The starting design is an antibody Fv directed at ribosomal processing cysteine protease Prp from Treponema. All structures and outcomes here are computed predictions rather than measurements, and real binding may differ.

Target sequence, possibly a single domain: MTEVTLSCGRNGAVKTCEANGHACSSRKGSDVVCAAVSALLKTAMLVLSHTENVAFDADVSARGKLAFRADMQENLGGPDKIEAESRLRCVADFIRSGVSSVSDEYPGYVLLRENTIG

Starting design: VH: QVQLQQSGPGLVKPSQTLSLTCGISGDSDDDDNVAWNWLRQSPSRGLEWLGRTYYRSGWRNDYAVSMKSRITINPDTSRNQFSLQLNSVTPEDTAVYYCARGVNEQQFLPLYILDVWGRGTLVTVSS VL: QSVLTQPPSASGTPGQRVTISCSGSSSNTRLKFFNWYQQVPGKPPKLLIYYNSSRPSGVSDRFSGSKSGTSASLAISGLQSEDEADYYCEALDLDRYRAVFGGGTKLTVL

In silico complex, binder last:
């Protein structure tokens, strides 16, 4: 089973996301789940990595663990702050909706956990 | 305990095809986290990844963008080896060519690490 | 060298700590995972660090890796004469499904 933990700020902006488990095991049906979760998380990471005024970092491990984090850059104000916050909320919504959809289609393969920070 | 043995000619004329073969020994039969890579190294360009072949519901290839029009990497499971063909070579293709095993320990992302390397084959492209 | 920049050389004396940098340009994606390879003259590269900071079995804990943004750093503590080699960083780029290597750093142990 794959666990995805999404942590957001009070404004709904993504702060961290972590994925654990053996999504790509030889268990029947797990290949489809692995491909779906991998596509969702990779796309979120690519969007964040190209997002202006967002500090982004990611880490991986040999045990199939993936983690990333995002924050607005320091001293943002005005339109740049509004845009960065909006983009970070959109990514959180994307991950939540995508992972929930996979979880609904493949019961028992994916678990979404959500936290609020701050 | 995986070992890679390279073979192929060390001299190729311009406009011809460079062909190399990499034999695999000590490997297991069913590792879908593994990819078989070709790279090259020259003093002017340093170390370059050329491409890889790997099995995902059939054999697939990823090639470096700069090489895509000229390169072919083929597996040969009956001989436990894989090959490199590079078409239309020029002197700029002179390099030491390596085959390498890539392993993807992450599984969510295609992040291969090159943990076993062949000894290298110098290929000179000249008249 | 168009994508990853390493200093062409570095040096230290036995017992010292040396760092080798690997810098991506600002035009490259910030989504990179770095590997490091050691190459002794006349031999193929050997995996030293992977996924930014992980060490394969058999690699001394004197070697450590780190990442900051689009840049990576390899640190060698307790420098020894056998550490004299070329060191290459590699970035794994999710945008283009390919590996990109730095130009290499020749480390001399004085």
């Amino acid at each position: 089973m794959t666990e995805v933990t999404l942590s957001c700020g009070r404004n709904g902006a993504v702060k961290t996301c972590e994925a654990n488990g053996h999504a790509c095991s030889s268990r029947k049906g797990s290949d489809v789940v692995c491909a779906a979760v991998s596509a969702l998380l990779k796309t979120a990471m690519l969007v964040l990595s190209h997002t202006e005024n967002v500090a982004f970092d990611a880490d991986v491990s040999a045990r199939g663990k993936l983690a990333f984090r995002a924050d607005m850059q320091e001293n943002l104000g005005g339109p740049d702050k509004i845009e960065a916050e909006s983009r970070l909320r959109c990514v959180a919504d994307f991950i939540r909706s995508g992972v929930s959809s996979v979880s609904d289609e493949y019961p028992g393969y994916v678990l979404l956990r959500e936290n609020t920070i701050g | 305990q995986v070992q890679l043995q390279q073979s192929g000619p060390g001299l190729v004329k311009p406009s011809q095809t460079l062909s190399l073969t990499c034999g695999i020994s000590g490997d297991s039969d069913d590792d879908d986290n593994v990819a078989w890579n070709w790279l090259r190294q020259s003093p002017s360009r340093g170390l370059e990844w050329l491409g890889r072949t790997y099995y995902r519901s059939g054999w697939r290839n990823d090639y470096a963008v700069s090489m895509k029009s000229r390169i072919t990497i083929n597996p040969d499971t009956s001989r436990n080896q894989f090959s490199l063909q590079l078409n239309s070579v020029t002197p700029e293709d002179t390099a030491v060519y390596y085959c390498a095993r890539g392993v993807n320990e992450q599984q969510f992302l295609p992040l291969y690490i090159l943990d076993v390397w062949g000894r290298g084959t110098l290929v000179t492209v000249s008249s | 060298q168009s994508v990853l920049t390493q200093p062409p050389s570095a040096s230290g004396t036995p017992g010292q700590r040396v760092t080798i940098s690997c810098s991506g340009s600002s035009s490259n994606t910030r989504l990179k995972f770095f590997n490091w390879y050691q190459q002794v003259p006349g031999k193929p590269p050997k995996l030293l660090i992977y996924y930014n900071s992980s060490r394969p079995s058999g690699v001394s804990d004197r070697f450590s890796g780190s990442k900051s943004g689009t840049s990576a750093s390899l640190a060698i503590s307790g420098l020894q004469s056998e550490d004299e080699a070329d060191y290459y960083c590699e970035a794994l780029d999710l945008d283009r499904y390919r590996a990109v290597f730095g130009g290499g750093t020749k480390l001399t142990v004085l």

Binder residues are marked HC (heavy chain) or LC (light chain), and unmarked residues are the target's. Numbering is sequential along each chain.

CDR-H3 places HC F108 against T2, A19, N20, V37 and L66, and HC L109 against K42, M45 and L66. HC Q106, HC L111, LC F33 and LC Y51 surround V60 in a target loop. LC L31 meets M45, L46 and F56, while framework residue LC K67 forms a salt bridge with D57.

## Variant 1: HC 105 and 108

Changing HC E to L at position 105 and HC F to W at position 108 weakens predicted affinity. HC 105 only grazes the target loop in either form. The tryptophan adds a hydrogen bond to the G64 backbone, while LC F33 loses D59. These contacts do not clearly explain the loss, and the starting design remains the current lead.

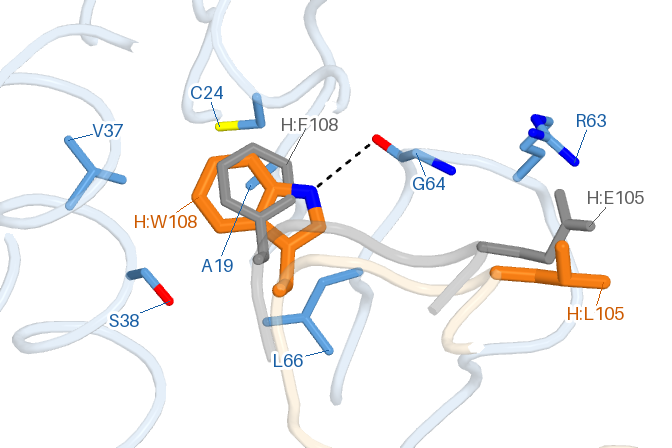
HC E to L at position 105 and F to W at 108 near A19, R63, G64 and L66, with old side chains gray, new ones orange and target residues blue. In every panel, a dashed line is a polar contact in that particular model; the text goes by what most predictions agree on, which may be fewer bonds.

## Variant 2: HC 106 and 108, LC 54

With HC Q to N at position 106, HC F to W at position 108 and LC S to N at position 54 applied, binding is predicted to be enhanced. The shorter HC N106 keeps the hydrogen bond to the K65 backbone and adds others to the V60 and G64 backbones. HC W108 again bonds to G64, and LC N54 brings CDR-L2 onto S61. Together these plausibly outweigh the lost salt bridge between LC K67 and D57. This becomes the current lead.

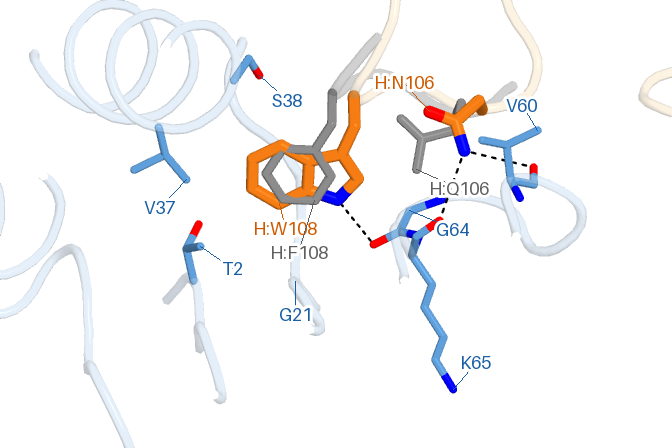
HC Q to N at position 106 and F to W at 108 near S38, V60, G64 and K65.

## Variant 3: LC 51 and 94

Modelling LC Y to K at position 51 and LC L to Y at position 94 suggests far poorer binding. LC Y51 rests on V60 in the current lead, and LC L94 in CDR-L3 skims K42, M45 and L46. The variant cannot be placed reliably, so a charge beside V60 and crowding at the helix are only possible causes. Neither change is kept.

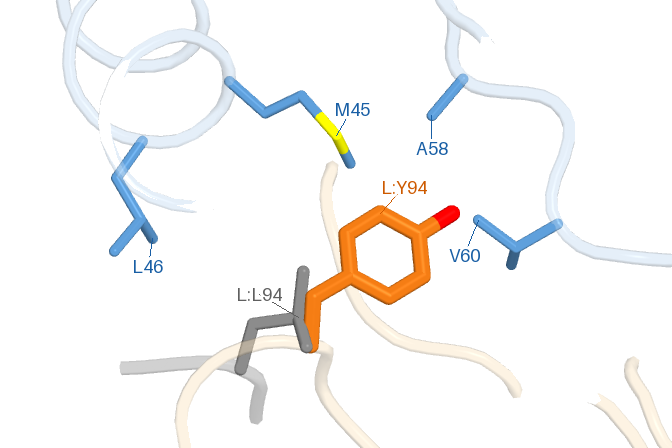
LC L to Y at position 94 near M45, L46, A58 and V60.

## Variant 4: HC 105 and 107

The predicted outcome for HC E to L at position 105 and HC Q to D at position 107, against the current lead, is a loss. Leucine cannot keep the glutamate's salt bridge with R63. The aspartate forms its own, but gives up the glutamine's bond to the G64 backbone. HC L109 also leaves M45 and LC N54 leaves S61, so relocating the charge appears to be a poor trade.

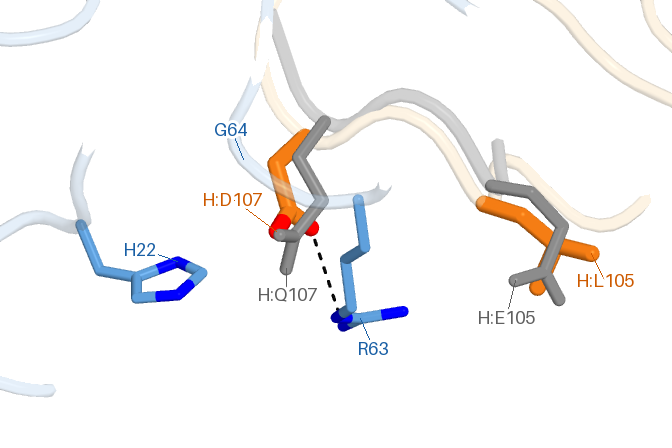
HC E to L at position 105 and Q to D at 107 near H22, R63 and G64.

## Variant 5: HC 106 and 107

With HC N to Q at position 106 and HC Q to D at position 107, the binder is expected to rank below the current lead. HC D107 pairs with R63, but HC 106 loses its bonds to the V60 and G64 backbones, and HC L109 leaves M45. The salt bridge apparently does not cover these losses.

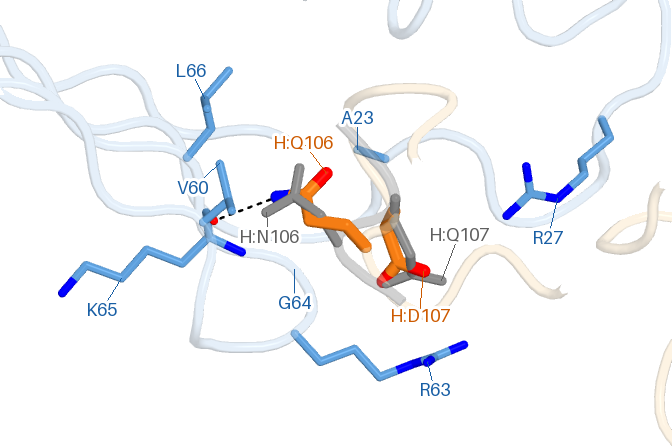
HC N to Q at position 106 and Q to D at 107 near V60, R63, G64 and K65.

## Variant 6: HC 107, LC 95

Changing HC Q to D at position 107 and LC D to K at position 95 lowers predicted affinity. HC D107 gains a salt bridge with R63 and a hydrogen bond to S25. However, LC 95 in CDR-L3 loosens from L46, and HC L109 loses K42 and M45. Poorer packing along this helix may be the greater effect, and both changes are dropped.

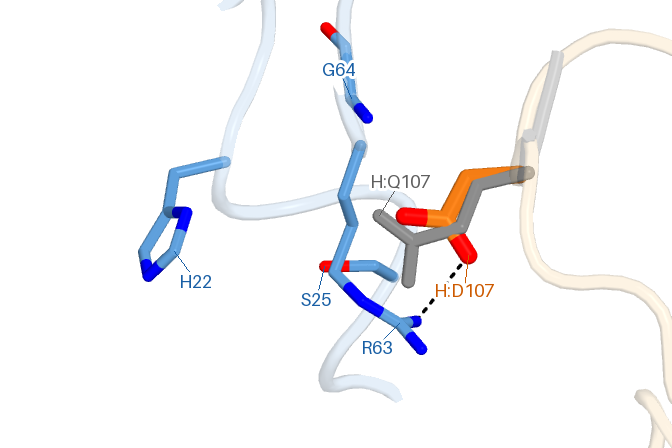
HC Q to D at position 107 near S25, R63 and G64.

## Variant 7: HC 106, LC 51

With HC N to Y at position 106 and LC Y to F at position 51 applied, modelled binding is sharply reduced. Both original residues touch V60, and no dependable arrangement emerges for the variant. A bulky ring may not fit where asparagine bonds to the loop backbone, though the hydroxyl removed at LC 51 could also matter.

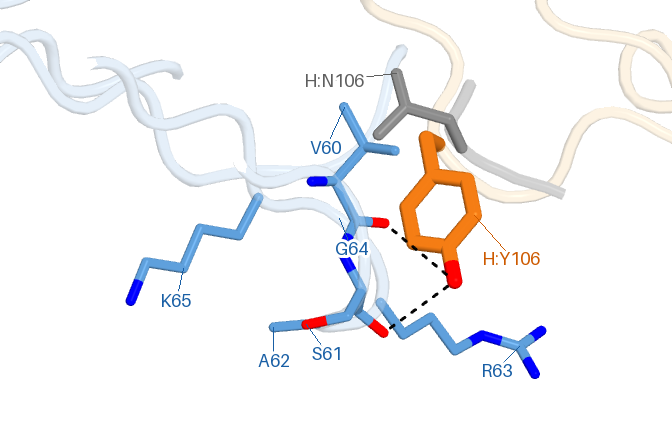
HC N to Y at position 106 near V60, G64 and K65.

## Variant 8: HC 108, LC 29

Modelling HC W to Y at position 108 and LC T to Q at position 29 suggests better binding. Tyrosine keeps most of the tryptophan's packing but not its bond to G64. In CDR-L1, where threonine only brushes S49 and H50, the longer glutamine lies against S49 and hydrogen bonds to the F56 backbone.

The binder shifts, bringing LC K32 onto F56 and D57, while HC E105 loses its R63 salt bridge and HC N106 its bonds to V60 and G64. The new hold on the target strand seems to more than compensate. Both changes join the current lead.

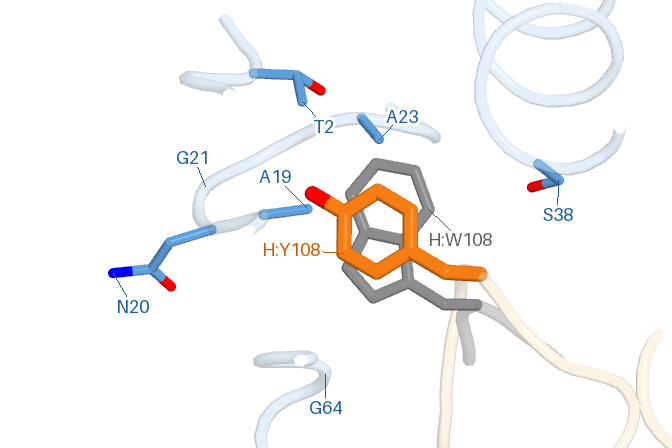
HC W to Y at position 108 near T2, A19, S38 and G64.

## Variant 9: HC 109, LC 30 and 32

The predicted outcome for HC L to V at position 109, LC R to E at position 30 and LC K to F at position 32 is a large loss against the current lead. The shorter valine no longer reaches K42 or M45. LC 30 leaves L46 and H50, LC 32 releases F56 and D57, and the binder shifts. Helix and strand contacts fail together, so no single change can be blamed.

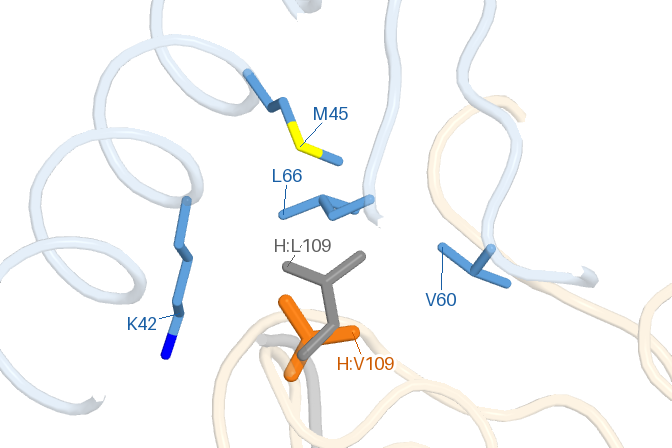
HC L to V at position 109 near K42, M45, V60 and L66.

## Variant 10: HC 109, LC 29

With HC L to I at position 109 and LC Q to M at position 29, the binder is predicted to rank far below the current lead. Isoleucine keeps K42 and L66 but misses M45. Methionine, lacking glutamine's amide, makes no lasting contact, and LC K32 also loses F56. The shifted binder regains CDR-H3 bonds to V60, R63 and G64, which apparently cannot replace these contacts.

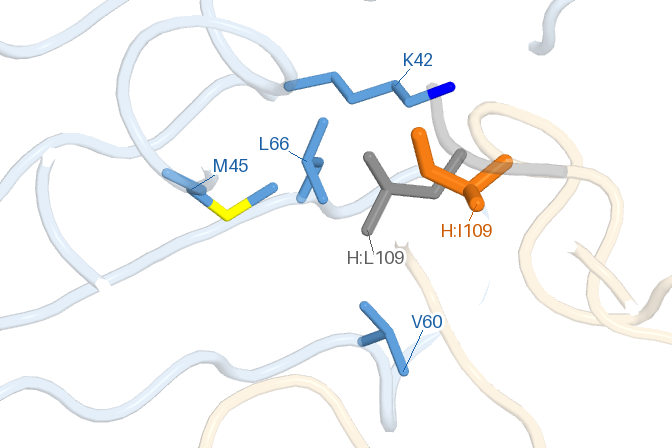
HC L to I at position 109 near K42, M45 and L66.

## Variant 11: HC 108, LC 97

Changing HC Y to H at position 108 and LC Y to F at position 97 weakens computed affinity. Either ring at LC 97 in CDR-L3 lies against K42. The smaller, more polar histidine gains K65 but loses T2 and V37, making it the likelier cause, though it is not tested alone. The current lead stands.

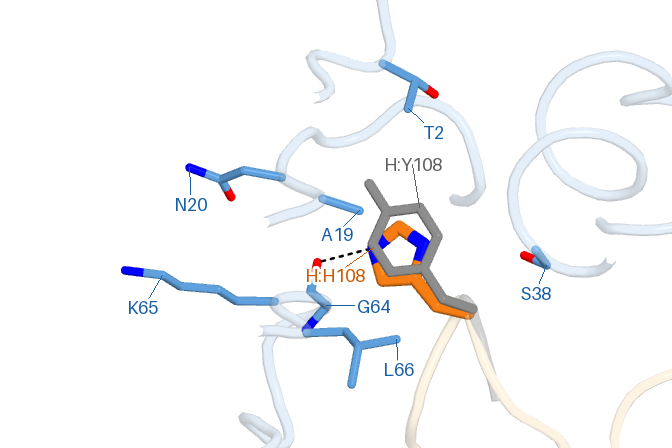
HC Y to H at position 108 near T2, A19, K65 and L66.

## Variant 12: HC 109, LC 33

With HC L to Y at position 109 and LC F to W at position 33 applied, binding is expected to be greatly reduced. In the current lead, HC L109 sits among K42, M45 and L66, and LC F33 covers M45, A58, D59 and V60. The larger rings may overfill this shared patch, but the variant's placement is too uncertain to tell.

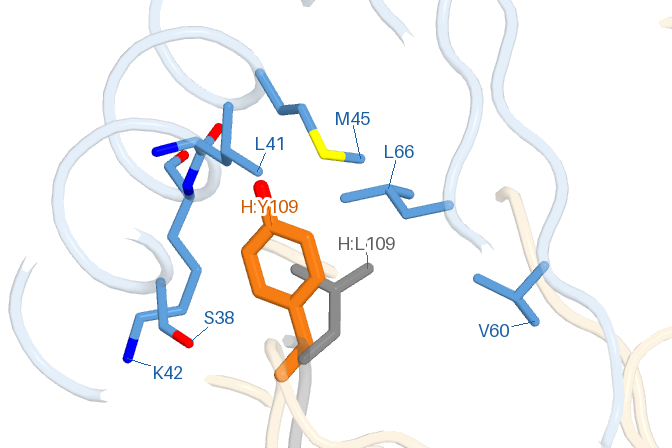
HC L to Y at position 109, overlaid on the earlier design's pose, near L41, K42, M45 and L66.

## Variant 13: HC 109, LC 33

Modelling HC L to G at position 109 and LC F to L at position 33 suggests much poorer binding. Glycine removes the side chain that meets K42, M45 and L66, and leucine offers less surface than phenylalanine. Again no credible complex forms, possibly because too little hydrophobic packing remains.

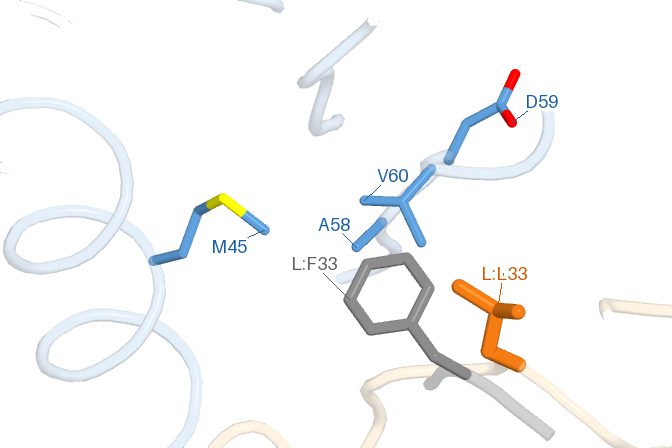
LC F to L at position 33 near M45, A58, D59 and V60.

## Variant 14: HC 105, LC 29

Relative to the current lead, the computed outcome for HC E to T at position 105 and LC Q to M at position 29 is a large loss. HC 105 goes from a glancing contact to a backbone hydrogen bond with G64. However, the binder shifts, LC 29 loses S49 and F56, and LC K32 releases F56 and D57. The resemblance to variant 10 suggests that the glutamine anchors CDR-L1.

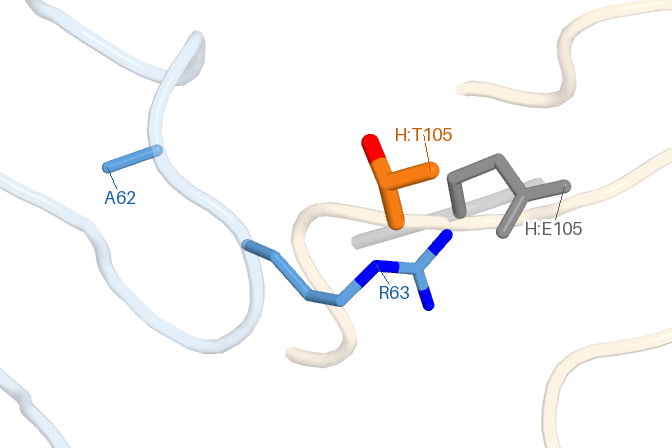
HC E to T at position 105 near A62 and R63.

## Variant 15: HC 105, 106 and 108

With HC E to G at position 105, HC N to L at position 106 and HC Y to T at position 108, predicted binding falls far below that of the current lead. No trustworthy binding mode is found. Threonine probably cannot fill the ring's site among T2, A19, V37 and L66. Added flexibility from glycine and the loss of an amide beside V60 may also contribute.

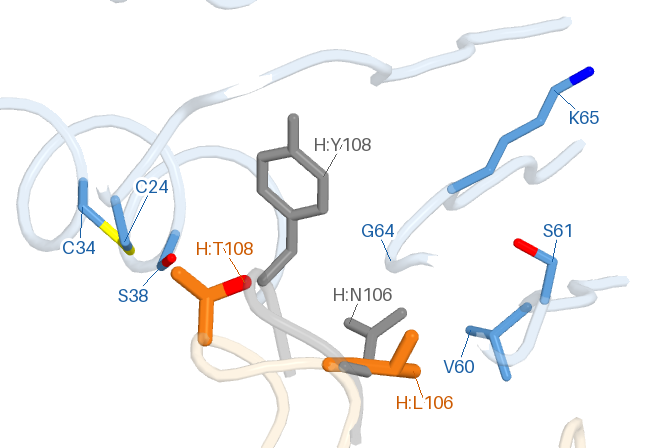
HC N to L at position 106 and Y to T at 108, overlaid on the earlier design's pose, near S38, V60, G64 and K65.

## Variant 16: HC 106 and 107

Changing HC N to Q at position 106 and HC Q to D at position 107 improves predicted affinity. HC Q106 keeps V60 and adds hydrogen bonds to the R63 and K65 backbones. HC 107 exchanges bonds to the G21 and A23 backbones for a salt bridge and a backbone bond with R63.

The same pair is a predicted loss in variant 5, where HC N106 has hydrogen bonds to give up. Here it only touches V60, which may explain the reversal. This becomes the current lead.

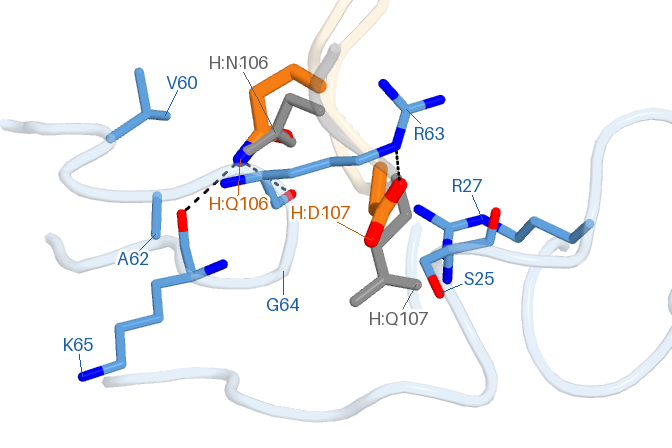
HC N to Q at position 106 and Q to D at 107 beside V60, R63, G64 and K65.

## Variant 17: HC 108, LC 30

With HC Y to F at position 108 and LC R to G at position 30 applied, modelled binding is strongly reduced. Phenylalanine keeps most of the packing but lacks the hydroxyl, and the bond to the G21 backbone disappears. Glycine gives up L46 and H50, while LC Q29 loses S49 and F56 and LC K32 loses D57. This loosening of CDR-L1 plausibly accounts for much of the drop, and neither change is kept.

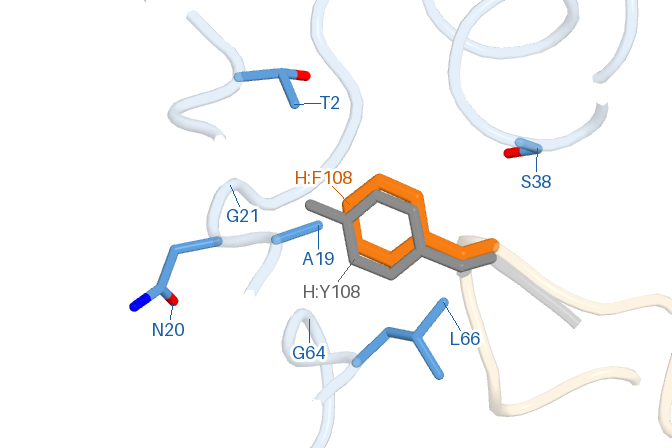
HC Y to F at position 108 near T2, A19, G21 and L66.

## What the predictions favor

The best design is variant 16, which has a confidently modelled interface and is predicted to bind far better than the start. Its new residues are HC Q107's replacement D107, HC Y108, LC Q29 and LC N54, with HC 106 back at its original glutamine.

Final design: VH: QVQLQQSGPGLVKPSQTLSLTCGISGDSDDDDNVAWNWLRQSPSRGLEWLGRTYYRSGWRNDYAVSMKSRITINPDTSRNQFSLQLNSVTPEDTAVYYCARGVNEQDYLPLYILDVWGRGTLVTVSS VL: QSVLTQPPSASGTPGQRVTISCSGSSSNQRLKFFNWYQQVPGKPPKLLIYYNSNRPSGVSDRFSGSKSGTSASLAISGLQSEDEADYYCEALDLDRYRAVFGGGTKLTVL

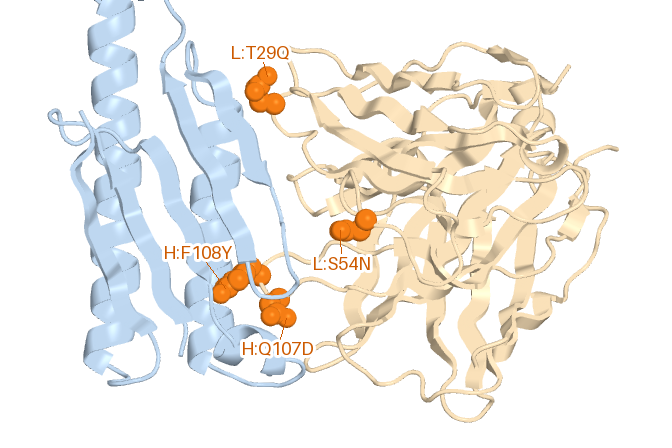
The final complex, with the target pale blue, the binder pale orange and side chains that differ from the start as orange spheres.

In the core, the predictions favor a large aromatic at HC 108, here tyrosine, against T2, A19 and L66, and leucine at HC 109 against K42 and M45. LC F33, LC Y51 and HC L111 provide hydrophobic cover for V60. The loop around R63 suits an amide at HC 106 and acidic residues at HC 105 and 107, although the HC Q106 and D107 pair helps only after CDR-L1 settles onto the strand.

On that side, the predictions favor a hydrogen-bonding glutamine at LC 29 and lysine at LC 32 along F56, with arginine at LC 30 against L46 and H50. They disfavor designs that reshape HC 109 or LC 33, shrink HC 108 to histidine or threonine, remove the amide at HC 106 or LC 29, or gain loop contacts at the expense of M45 and F56. Every variant combines changes, so these preferences for individual positions remain inferences.